User: The target is the N-terminal Ras-GEF domain of human Rap guanine nucleotide exchange factor 2.

Target sequence: KGHIVIKGTSERLTMHLVEEHSVVDPTFIEDFLLTYRTFLSSPMEVGKKLLEWFNDPSLRDKVTRVVLLWVNNHFNDFEGDPAMTRFLEEFENNLEREKMGGHLRLLNIACAAK

Starting antibody Fv: VH: QVQLQQSGPRLVRPSQTLSLTCAISGDSVSSGSAYWSWIRQSPSRGLEWLGRTLPNRPSRNYYAVSVKSRITVNPDTSRNQFTLQLNSVTPEDTALYYCARIPIDDDSVYHFDYWGQGTLVTVSS VL: QSALTQPASVSGSPGQSITISCTGTSSDIGGYDLVSWYQQHPDKAPKVLLYDVSKRASGVSSRFSGSKSGNTASLTISGLQAEDQADYHCSSRAGDHQNVFGGGTKLTVL

Predicted structure:
């Protein structure tokens, strides 16, 4: 994008999580979740950005979809990691505050299945 | 139609543990679509929320400050029920105890939409 | 946690409207739009009337309405009927994931 300053590939890839995706790139989020450990040092680097972006109403639905995919398909990133457990708790609190009970229900179902 | 059916003793001696059970029909305790809660009512304090559990999500279990050192709310998936355990009871714990459901849906996550029938528990020697 | 303040009693005549207040703080009613109201007849469990401040539960008459301003929530019952005579309780989310109730209001229909 025209406003992205050249910093590093990891920052550019992470920012793309909340950018518009065409139907021809429907797998970017899943591909990111499979590969981010090759260029980020911890899951919490992603978690911090997702929490920040949740506060922007225009990004909220996309952020929530990313978290749901993360929990549903990559739950091992959360198991045994206290920082990621706290991330989930804070994200769930955010969903409650914004009255997104339907999304919270889906998240709870995904977590309970593990 | 969700129904909550309570059971448990009506008389408990001071210092003992109060245990009550709430059996659920029409919903699953472990569905992830509801919290399961206990509330009590006394003439001196009115309605008092005690705690809630979200099965398989212990980080989502919360208890009222007034009882948090003595209370546990435990789901039992195999029997589709949940229990209240309140340790070290005193006569101040005498009350009518209710179990209740808190739905997690599009509208709200903090109201009690179905209640059990109530169990009057007396704490007395 | 904070208790919510309700009047101990209110009364009205059939056909009139009455309002029951529920006052908390910025840490509960003022901080969240998660107020609910319950009706309780003698010897029965509470039954939800309203949630999320103003949404009516299934099967609840449109005579029951709710609102909130600042730290105070209100339940209004219009067209009072004899069967409305009951205790009414408000509840809210509070800080630190607590749920709090008001002290209850006895409604008498004269």
């Amino acid at each position: 994008k025209g406003h992205i300053v050249i910093k590093g590939t990891s920052e550019r890839l992470t920012m793309h999580l909340v950018e518009e995706h065409s139907v021809v790139d429907p797998t970017f989020i899943e591909d990111f979740l499979l590969t981010y450990r090759t260029f980020l040092s911890s899951p919490m680097e992603v978690g911090k950005k997702l929490l920040e972006w949740f506060n922007d109403p225009s990004l909220r639905d996309k952020v929530t979809r990313v978290v749901l995919l993360w929990v549903n398909n990559h739950f091992n990133d959360f198991e045994g990691d206290p920082a990621m457990t706290r991330f989930l708790e804070e994200f769930e609190n955010n969903l409650e505050r914004e009255k997104m009970g339907g999304h919270l229900r889906l998240l709870n179902i995904a977590c309970a299945a593990k | 139609q969700v129904q909550l059916q309570q059971s448990g003793p009506r008389l408990v001696r001071p210092s003992q543990t109060l245990s009550l059970t709430c059996a659920i029909s029409g919903d699953s305790v472990s569905s992830g679509s509801a919290y399961w809660s206990w509330i009590r009512q006394s003439p001196s304090r009115g309605l008092e929320w005690l705690g809630r559990t979200l099965p398989n999500r212990p980080s989502r279990n919360y208890y009222a400050v007034s009882v948090k050192s003595r209370i546990t709310v435990n789901p039992d998936t195999s029997r589709n029920q949940f229990t209240l355990q309140l340790n070290s009871v005193t006569p101040e714990d005498t009350a009518l105890y209710y179990c209740a459901r808190i739905p997690i849906d599009d509208d709200s996550v903090y109201h009690f939409d179905y209640w059990g029938q109530g169990t009057l528990v007396t704490v007395s020697s | 946690q904070s208790a919510l303040t309700q009047p101990a009693s209110v009364s009205g005549s059939p056909g009139q409207s009455i309002t029951i207040s529920c006052t908390g703080t910025s840490s509960d009613i003022g901080g969240y739009d998660l107020v609910s109201w319950y009706q309780q007849h003698p010897d029965k469990a509470p039954k939800v009337l309203l949630y999320d401040v103003s949404k009516r539960a299934s099967g609840v008459s449109s005579r029951f309405s709710g609102s909130k301003s600042g730290n105070t929530a209100s339940l209004t019952i219009s067209g009072l009927q004899a069967e409305d005579q009951a205790d009414y309780h408000c509840s809210s989310r509070a800080g630190d994931h607590q749920n709090v109730f008001g002290g209850g209001t006895k409604l008498t229909v004269l």

Expert: Every structure here, and every gain, loss or lack of change in binding, is computed rather than measured.

User: With each chain numbered sequentially, is binding preserved in the light-chain D33R/L34D/H97N variant?

Expert: The prediction is essentially unchanged. Neither antibody settles into a reliable pose, so there are no contacts to compare, and the starting design remains the parent sequence.

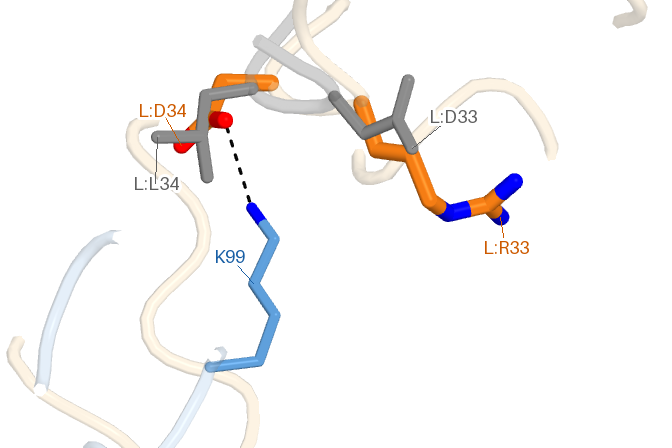
Light-chain L34D and D33R are shown with target K99, with old side chains gray, new ones orange and target residues blue. In every panel, a dashed line is a polar contact in that particular model; the description keeps to bonds found in a majority of the models.

User: Does heavy-chain D105G/D106E with light-chain H97K hurt or help?

Expert: Neither, as modelled. These substitutions in CDR-H3 and CDR-L3 still give no dependable placement on the target, and they are dropped.

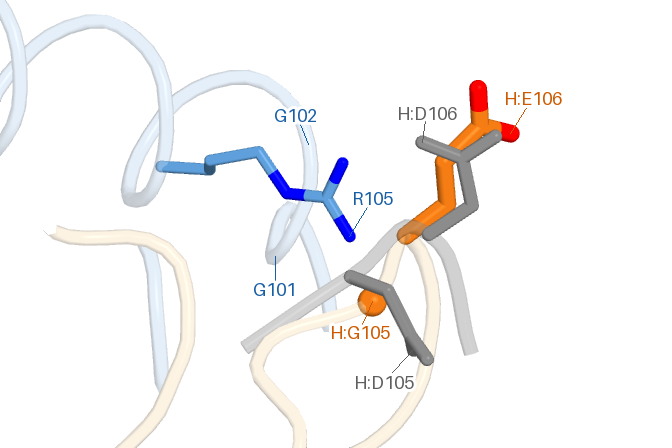
Heavy-chain D105G/D106E is shown with target G101, G102 and R105.

User: Does heavy-chain S33D/P58L with light-chain L34D weaken the interaction?

Expert: No, the predicted interaction tightens, and a defined pose emerges. Heavy-chain L58 in CDR-H2 lays its hydrophobic side chain against target F75, light-chain D34 in CDR-L1 forms a salt bridge with target K99, and heavy-chain D33 grazes target R105. Light-chain L34D gave no pose in its earlier combination, so any benefit seems to depend on context. This becomes the parent sequence.

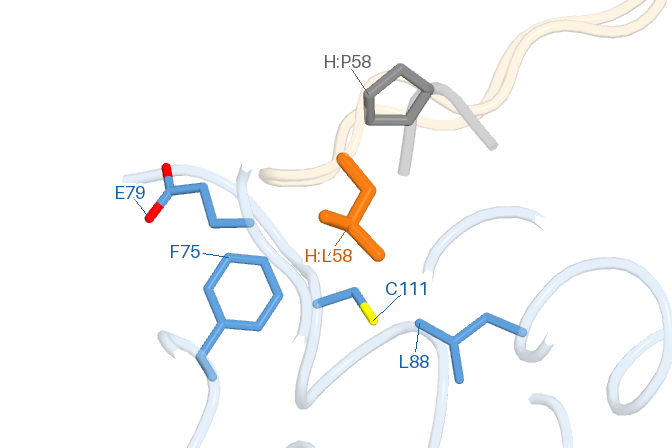
Heavy-chain P58L is shown with target F75, E79, L88 and C111, with the old binder laid onto the new pose.

User: How does heavy-chain S31W/P55F/R60Y change binding?

Expert: It leaves predicted binding about as is. Heavy-chain Y60 rests against target E89 and E92 but lacks the arginine's salt bridge to E92. Heavy-chain W31 only skims target I109, as serine does, and heavy-chain F55 has no lasting contact. New hydrogen bonds elsewhere, including heavy-chain Y35 to target E96, may offset the losses. The parent sequence stays.

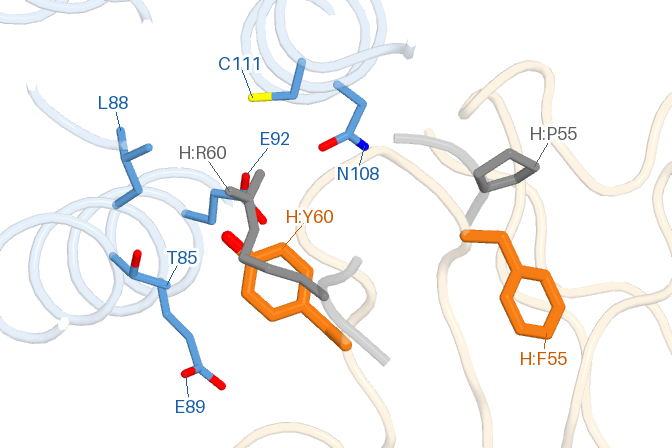
Heavy-chain R60Y and P55F are shown with target L88, E89, E92 and N108.

User: Is binding preserved with heavy-chain P55D/L58P/D106E?

Expert: Probably not, as the prediction leans toward reduced binding. Restoring proline at heavy-chain 58 removes the packing on target F75, and heavy-chain R52 loses its salt bridge to target E96. That may outweigh the closer contact of heavy-chain D55 with target A112. Heavy-chain E106 keeps the hydrogen bonds to the target backbone at G101 and G102. The variant is set aside.

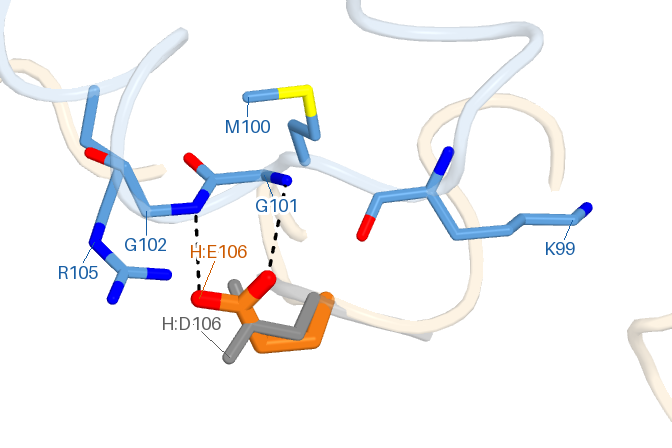
Heavy-chain D106E is shown with target K99, G101, G102 and R105.

User: Say whether heavy-chain L54H/R60L with light-chain D34Q hurts or helps.

Expert: It hurts predicted binding badly, leaving no credible pose. In the parent sequence, which stays, heavy-chain L54 lies against target N108, while heavy-chain R60 and light-chain D34 pair with target E92 and K99, respectively. Removing both charges plausibly matters, although the R60Y variant suggests that the arginine can sometimes be spared.

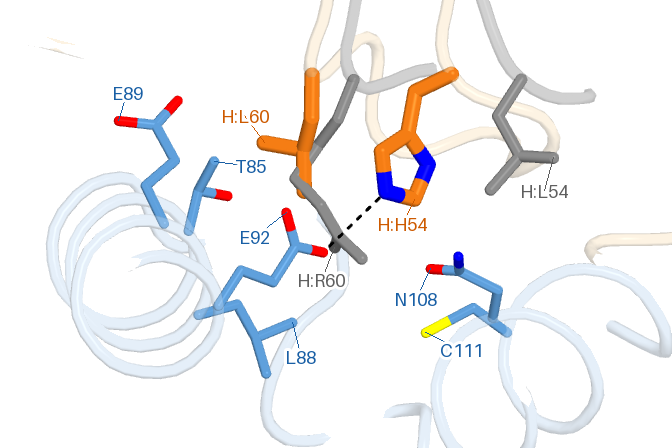
Heavy-chain R60L and L54H are shown with target E89, E92 and N108.

User: Does heavy-chain I104T/V109W with light-chain D96N weaken the interaction?

Expert: Yes, it is predicted to weaken sharply, and the pose becomes unreliable. In the parent sequence, heavy-chain I104 fits against target G101, L104 and R105, heavy-chain V109 meets target E96, and light-chain D96 hydrogen-bonds to target N93. Threonine may offer too little nonpolar surface and tryptophan too much bulk, but neither is tested alone. Nothing carries forward.

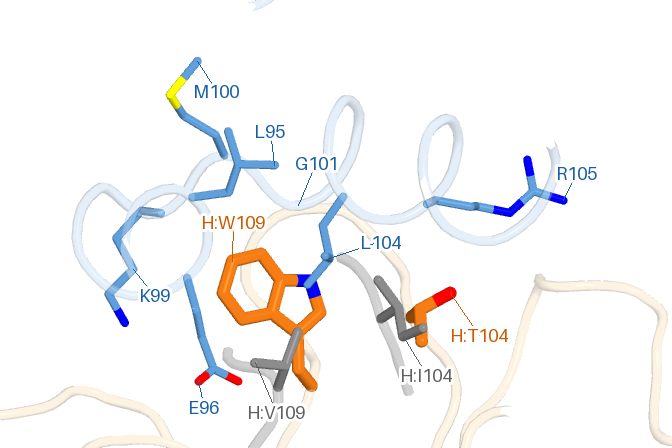
Heavy-chain V109W and I104T are shown with target E96, K99, G101, L104 and R105.

User: What does heavy-chain D105S/D106E with light-chain H97K do to binding?

Expert: It boosts modelled binding. Where light-chain H97 simply rests on target N93, lysine hydrogen-bonds to it and forms a salt bridge with target E96, a sensible match for this acidic helix. Heavy-chain S105 and E106 touch the target only lightly, with the hydrogen bonds of D106 gone, while heavy-chain L58 adds contact with target L88 and C111. The lysine is a plausible contributor, but the substitutions enter the parent sequence together.

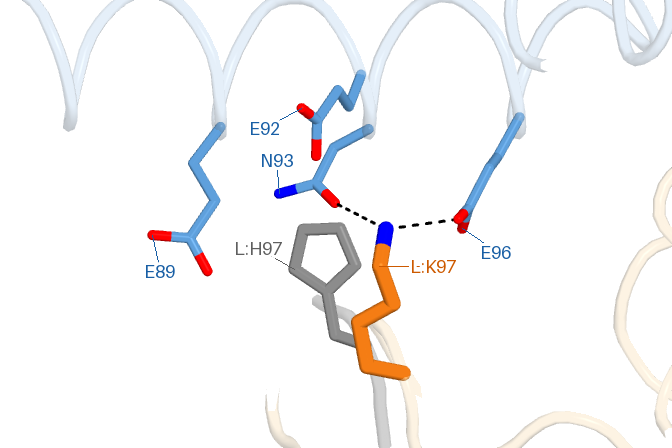
Light-chain H97K is shown with target E89, E92, N93 and E96.

User: Is binding preserved in the heavy-chain A34G/P103S/H111N variant?

Expert: Preserved and improved, by prediction. None of these CDR-H1 and CDR-H3 positions holds a stable target contact before or after, and some packing elsewhere is lost, so the contacts do not explain the gain. A change in loop shape or flexibility is one possibility. This is the new parent sequence.

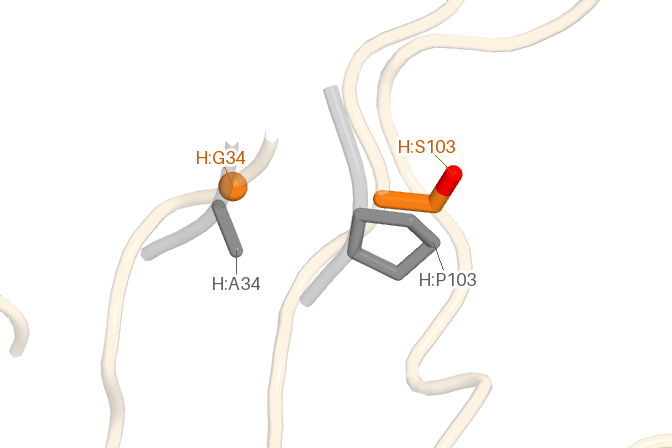
Heavy-chain A34G and P103S are shown, with no target residue close enough to draw.

User: Does heavy-chain P55L/L58I/S105E hurt or help?

Expert: It probably hurts computed binding. Heavy-chain I58 keeps target F75 but loses the leucine's contact with E79, and heavy-chain L55 gives up the proline's faint touch on target N108 and A112. Heavy-chain E105 stays peripheral. Heavy-chain R60 and Y62 also stop packing against target E89, which a new salt bridge from heavy-chain E106 to target R105 may not repay. The parent sequence stands.

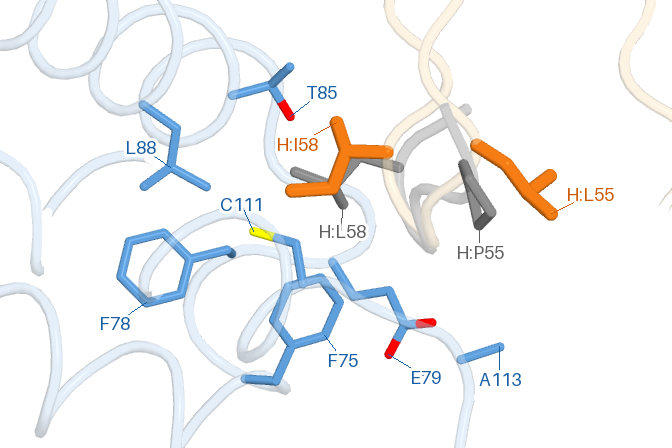
Heavy-chain L58I and P55L are shown with target F75, F78, E79 and L88.

User: Does heavy-chain G34A/S105E with light-chain K97R weaken the interaction?

Expert: No, the modelled interaction is essentially unaffected. Light-chain R97 trades the lysine's salt bridges with target E92 and E96 for a hydrogen bond to the E89 backbone and contact with E89 and N93. The heavy-chain substitutions make little or no contact, but heavy-chain I104 and E106 gain polar links to target R105, perhaps compensating. The parent sequence is unchanged.

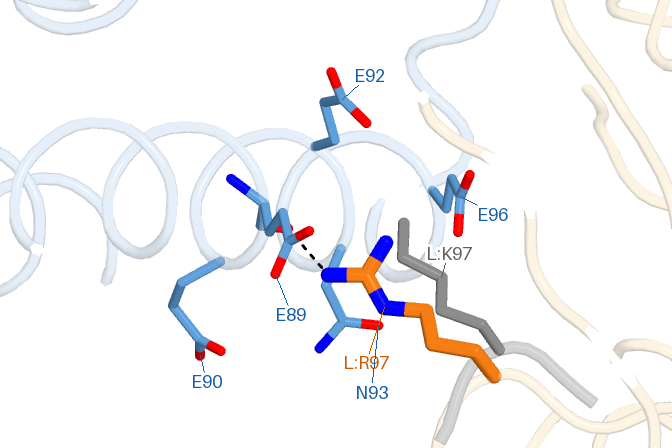
Light-chain K97R is shown with target E89, E92, N93 and E96.

User: Explain briefly how heavy-chain P55L/S105G/D113A changes binding.

Expert: It erodes predicted binding. On the heavy chain, L55 loses the proline's light contacts, G105 only brushes the target, and position 113 stays uninvolved. Light-chain K97 loses its salt bridge to target E96, so the cost may be indirect. These substitutions are dropped.

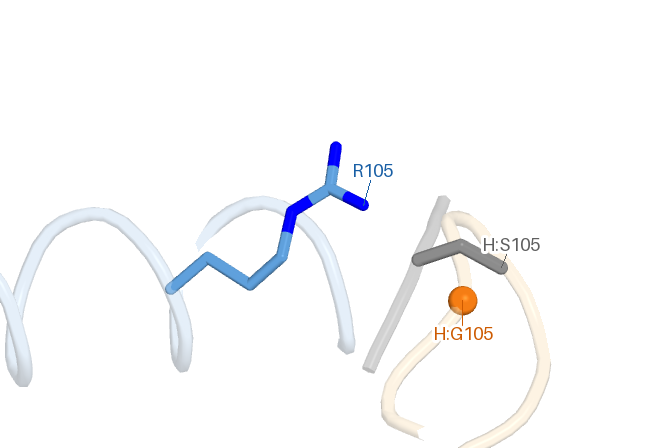
Heavy-chain S105G is shown with target R105.

User: Is binding preserved with heavy-chain P55L/L58I/N111H?

Expert: No, it is expected to fall steeply. Heavy-chain I58 contacts target F75 and L88 instead of F75 and E79, heavy-chain L55 just grazes target A112, and heavy-chain 111 still has no lasting contact. Light-chain D52 loses its salt bridge to target K99, which may contribute, though the contacts only partly explain so large a drop. The parent sequence stays.

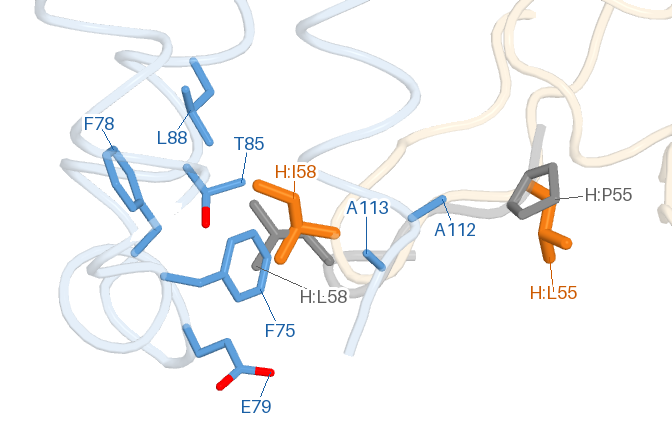
Heavy-chain L58I and P55L are shown with target F75, E79, L88 and A112.

User: Say whether heavy-chain G34A/P55L with light-chain K97R hurts or helps.

Expert: It hurts, according to the prediction. Light-chain R97 pairs with target E89 instead of E92 and E96. Heavy-chain A34 and L55 make no stable contact, while heavy-chain L54 and R57 let go of target N108 and A112, respectively. The earlier variant sharing G34A and K97R was neutral, which casts suspicion on P55L, although that variant also carried heavy-chain S105E. Nothing is kept.

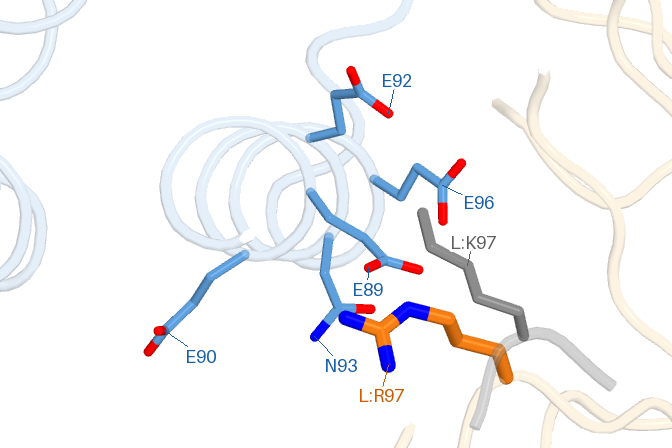
Light-chain K97R is shown with target E89, E90, E92, N93 and E96.

User: Does heavy-chain Y35V/I104Y with light-chain G31D weaken the interaction?

Expert: Yes, it greatly weakens the computed interaction. Heavy-chain V35 cannot make the tyrosine's hydrogen bond to target E96, although heavy-chain Y104 supplies one and retains the isoleucine's packing partners. Light-chain D31 loses a glancing contact with target R97. Heavy-chain R57 also parts from target F75 and the backbone of A110 and C111, suggesting that the altered side-chain sizes disturb the wider fit. The parent sequence is retained.

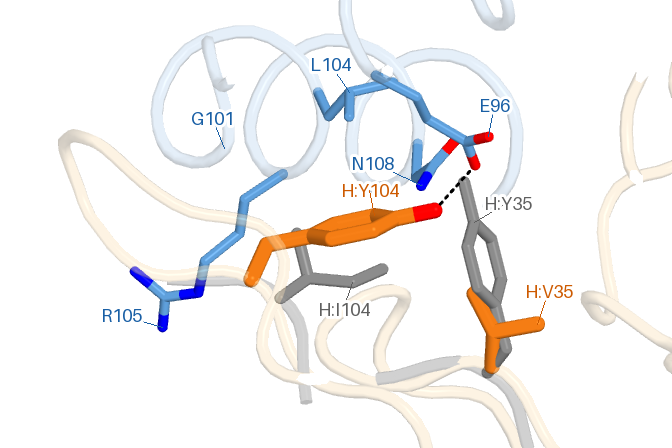
Heavy-chain I104Y and Y35V are shown with target E96, G101, L104, R105 and N108.

User: How does heavy-chain P55L/D113A with light-chain N99Y change binding?

Expert: It leaves expected binding about the same. Heavy-chain L55 now nestles against target L88, E92 and C111, light-chain Y99 skims target E96, and heavy-chain A113 stays uninvolved. Heavy-chain Y35 and R52 gain polar contacts with target E92, while heavy-chain L54 and R57 lose target N108 and F75, respectively. The exchange seems to balance out, and the variant is not adopted.

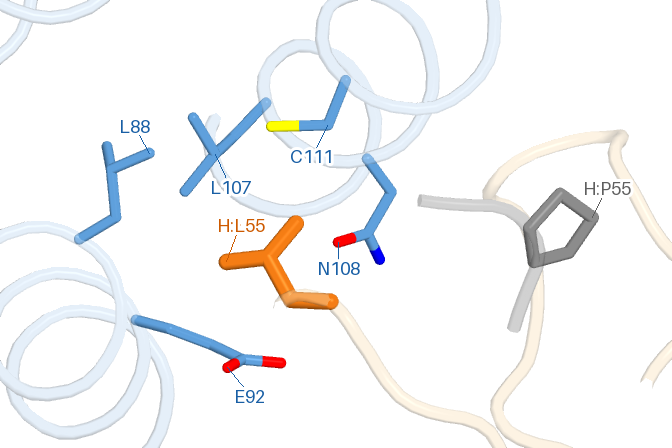
Heavy-chain P55L is shown with target L88, E92, N108 and C111, with the old binder laid onto the new pose.

User: Is binding preserved with heavy-chain P55L/S105E and light-chain K97H?

Expert: No, predicted binding is reduced. Light-chain H97 reaches target N93 and the E89 backbone, but this shorter, mostly neutral side chain lacks the lysine's salt bridges. Heavy-chain L55 takes over target N108 from heavy-chain L54, heavy-chain R57 loses target F75 and A110, and heavy-chain E105 remains marginal. Both lost charge pairing and a shifted CDR-H2 may contribute. The parent sequence stays.

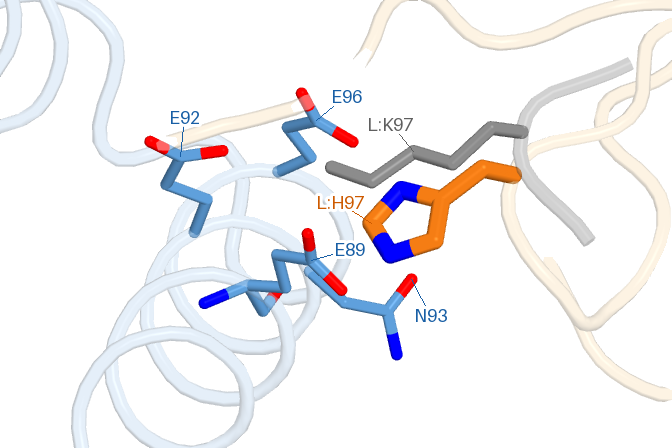
Light-chain K97H is shown with target E89, E92, N93 and E96.

User: Which design is best overall?

Expert: It is the one carrying heavy-chain S33D/A34G/P58L/P103S/D105S/D106E/H111N and light-chain L34D/H97K. It is predicted to bind far better than the starting antibody, with moderate confidence in the modelled interface.

Final sequence: VH: QVQLQQSGPRLVRPSQTLSLTCAISGDSVSSGDGYWSWIRQSPSRGLEWLGRTLPNRLSRNYYAVSVKSRITVNPDTSRNQFTLQLNSVTPEDTALYYCARISISEDSVYNFDYWGQGTLVTVSS VL: QSALTQPASVSGSPGQSITISCTGTSSDIGGYDDVSWYQQHPDKAPKVLLYDVSKRASGVSSRFSGSKSGNTASLTISGLQAEDQADYHCSSRAGDKQNVFGGGTKLTVL

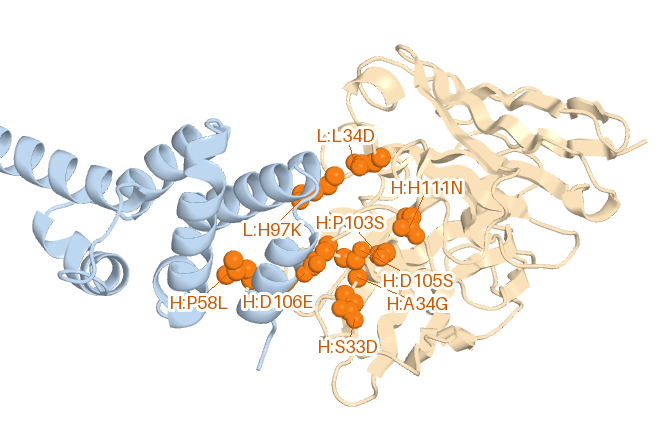
The final complex is shown with the target pale blue, the binder pale orange and side chains that differ from the start as orange spheres.

User: What does this target want from a binder?

Expert: The predictions favor positive charges and hydrogen-bond donors facing target E89, E92, N93 and E96. These come from heavy-chain R52, R60, Y35, Y62 and Y110 and light-chain R93 and K97. They favor acids opposite the target's basic residues, with light-chain D34 and D52 at K99 and heavy-chain D33 at R105.

Aliphatic heavy-chain residues supply much of the packing: L58 on target F75 and E79, L54 on target N108, and I104 and V109 around target L104. Heavy-chain R57 holds the target backbone from A110 to A112. Heavy-chain G34, S103 and N111 are favored as a group despite making no stable contact.

Because the substitutions come in combinations, what to avoid is an inference. The predictions disfavor removing several charge pairs at once, resizing heavy-chain Y35, I104 and V109, and replacing heavy-chain L58 with proline or isoleucine. They also favor keeping heavy-chain P55, since variants that replace it are neutral at best.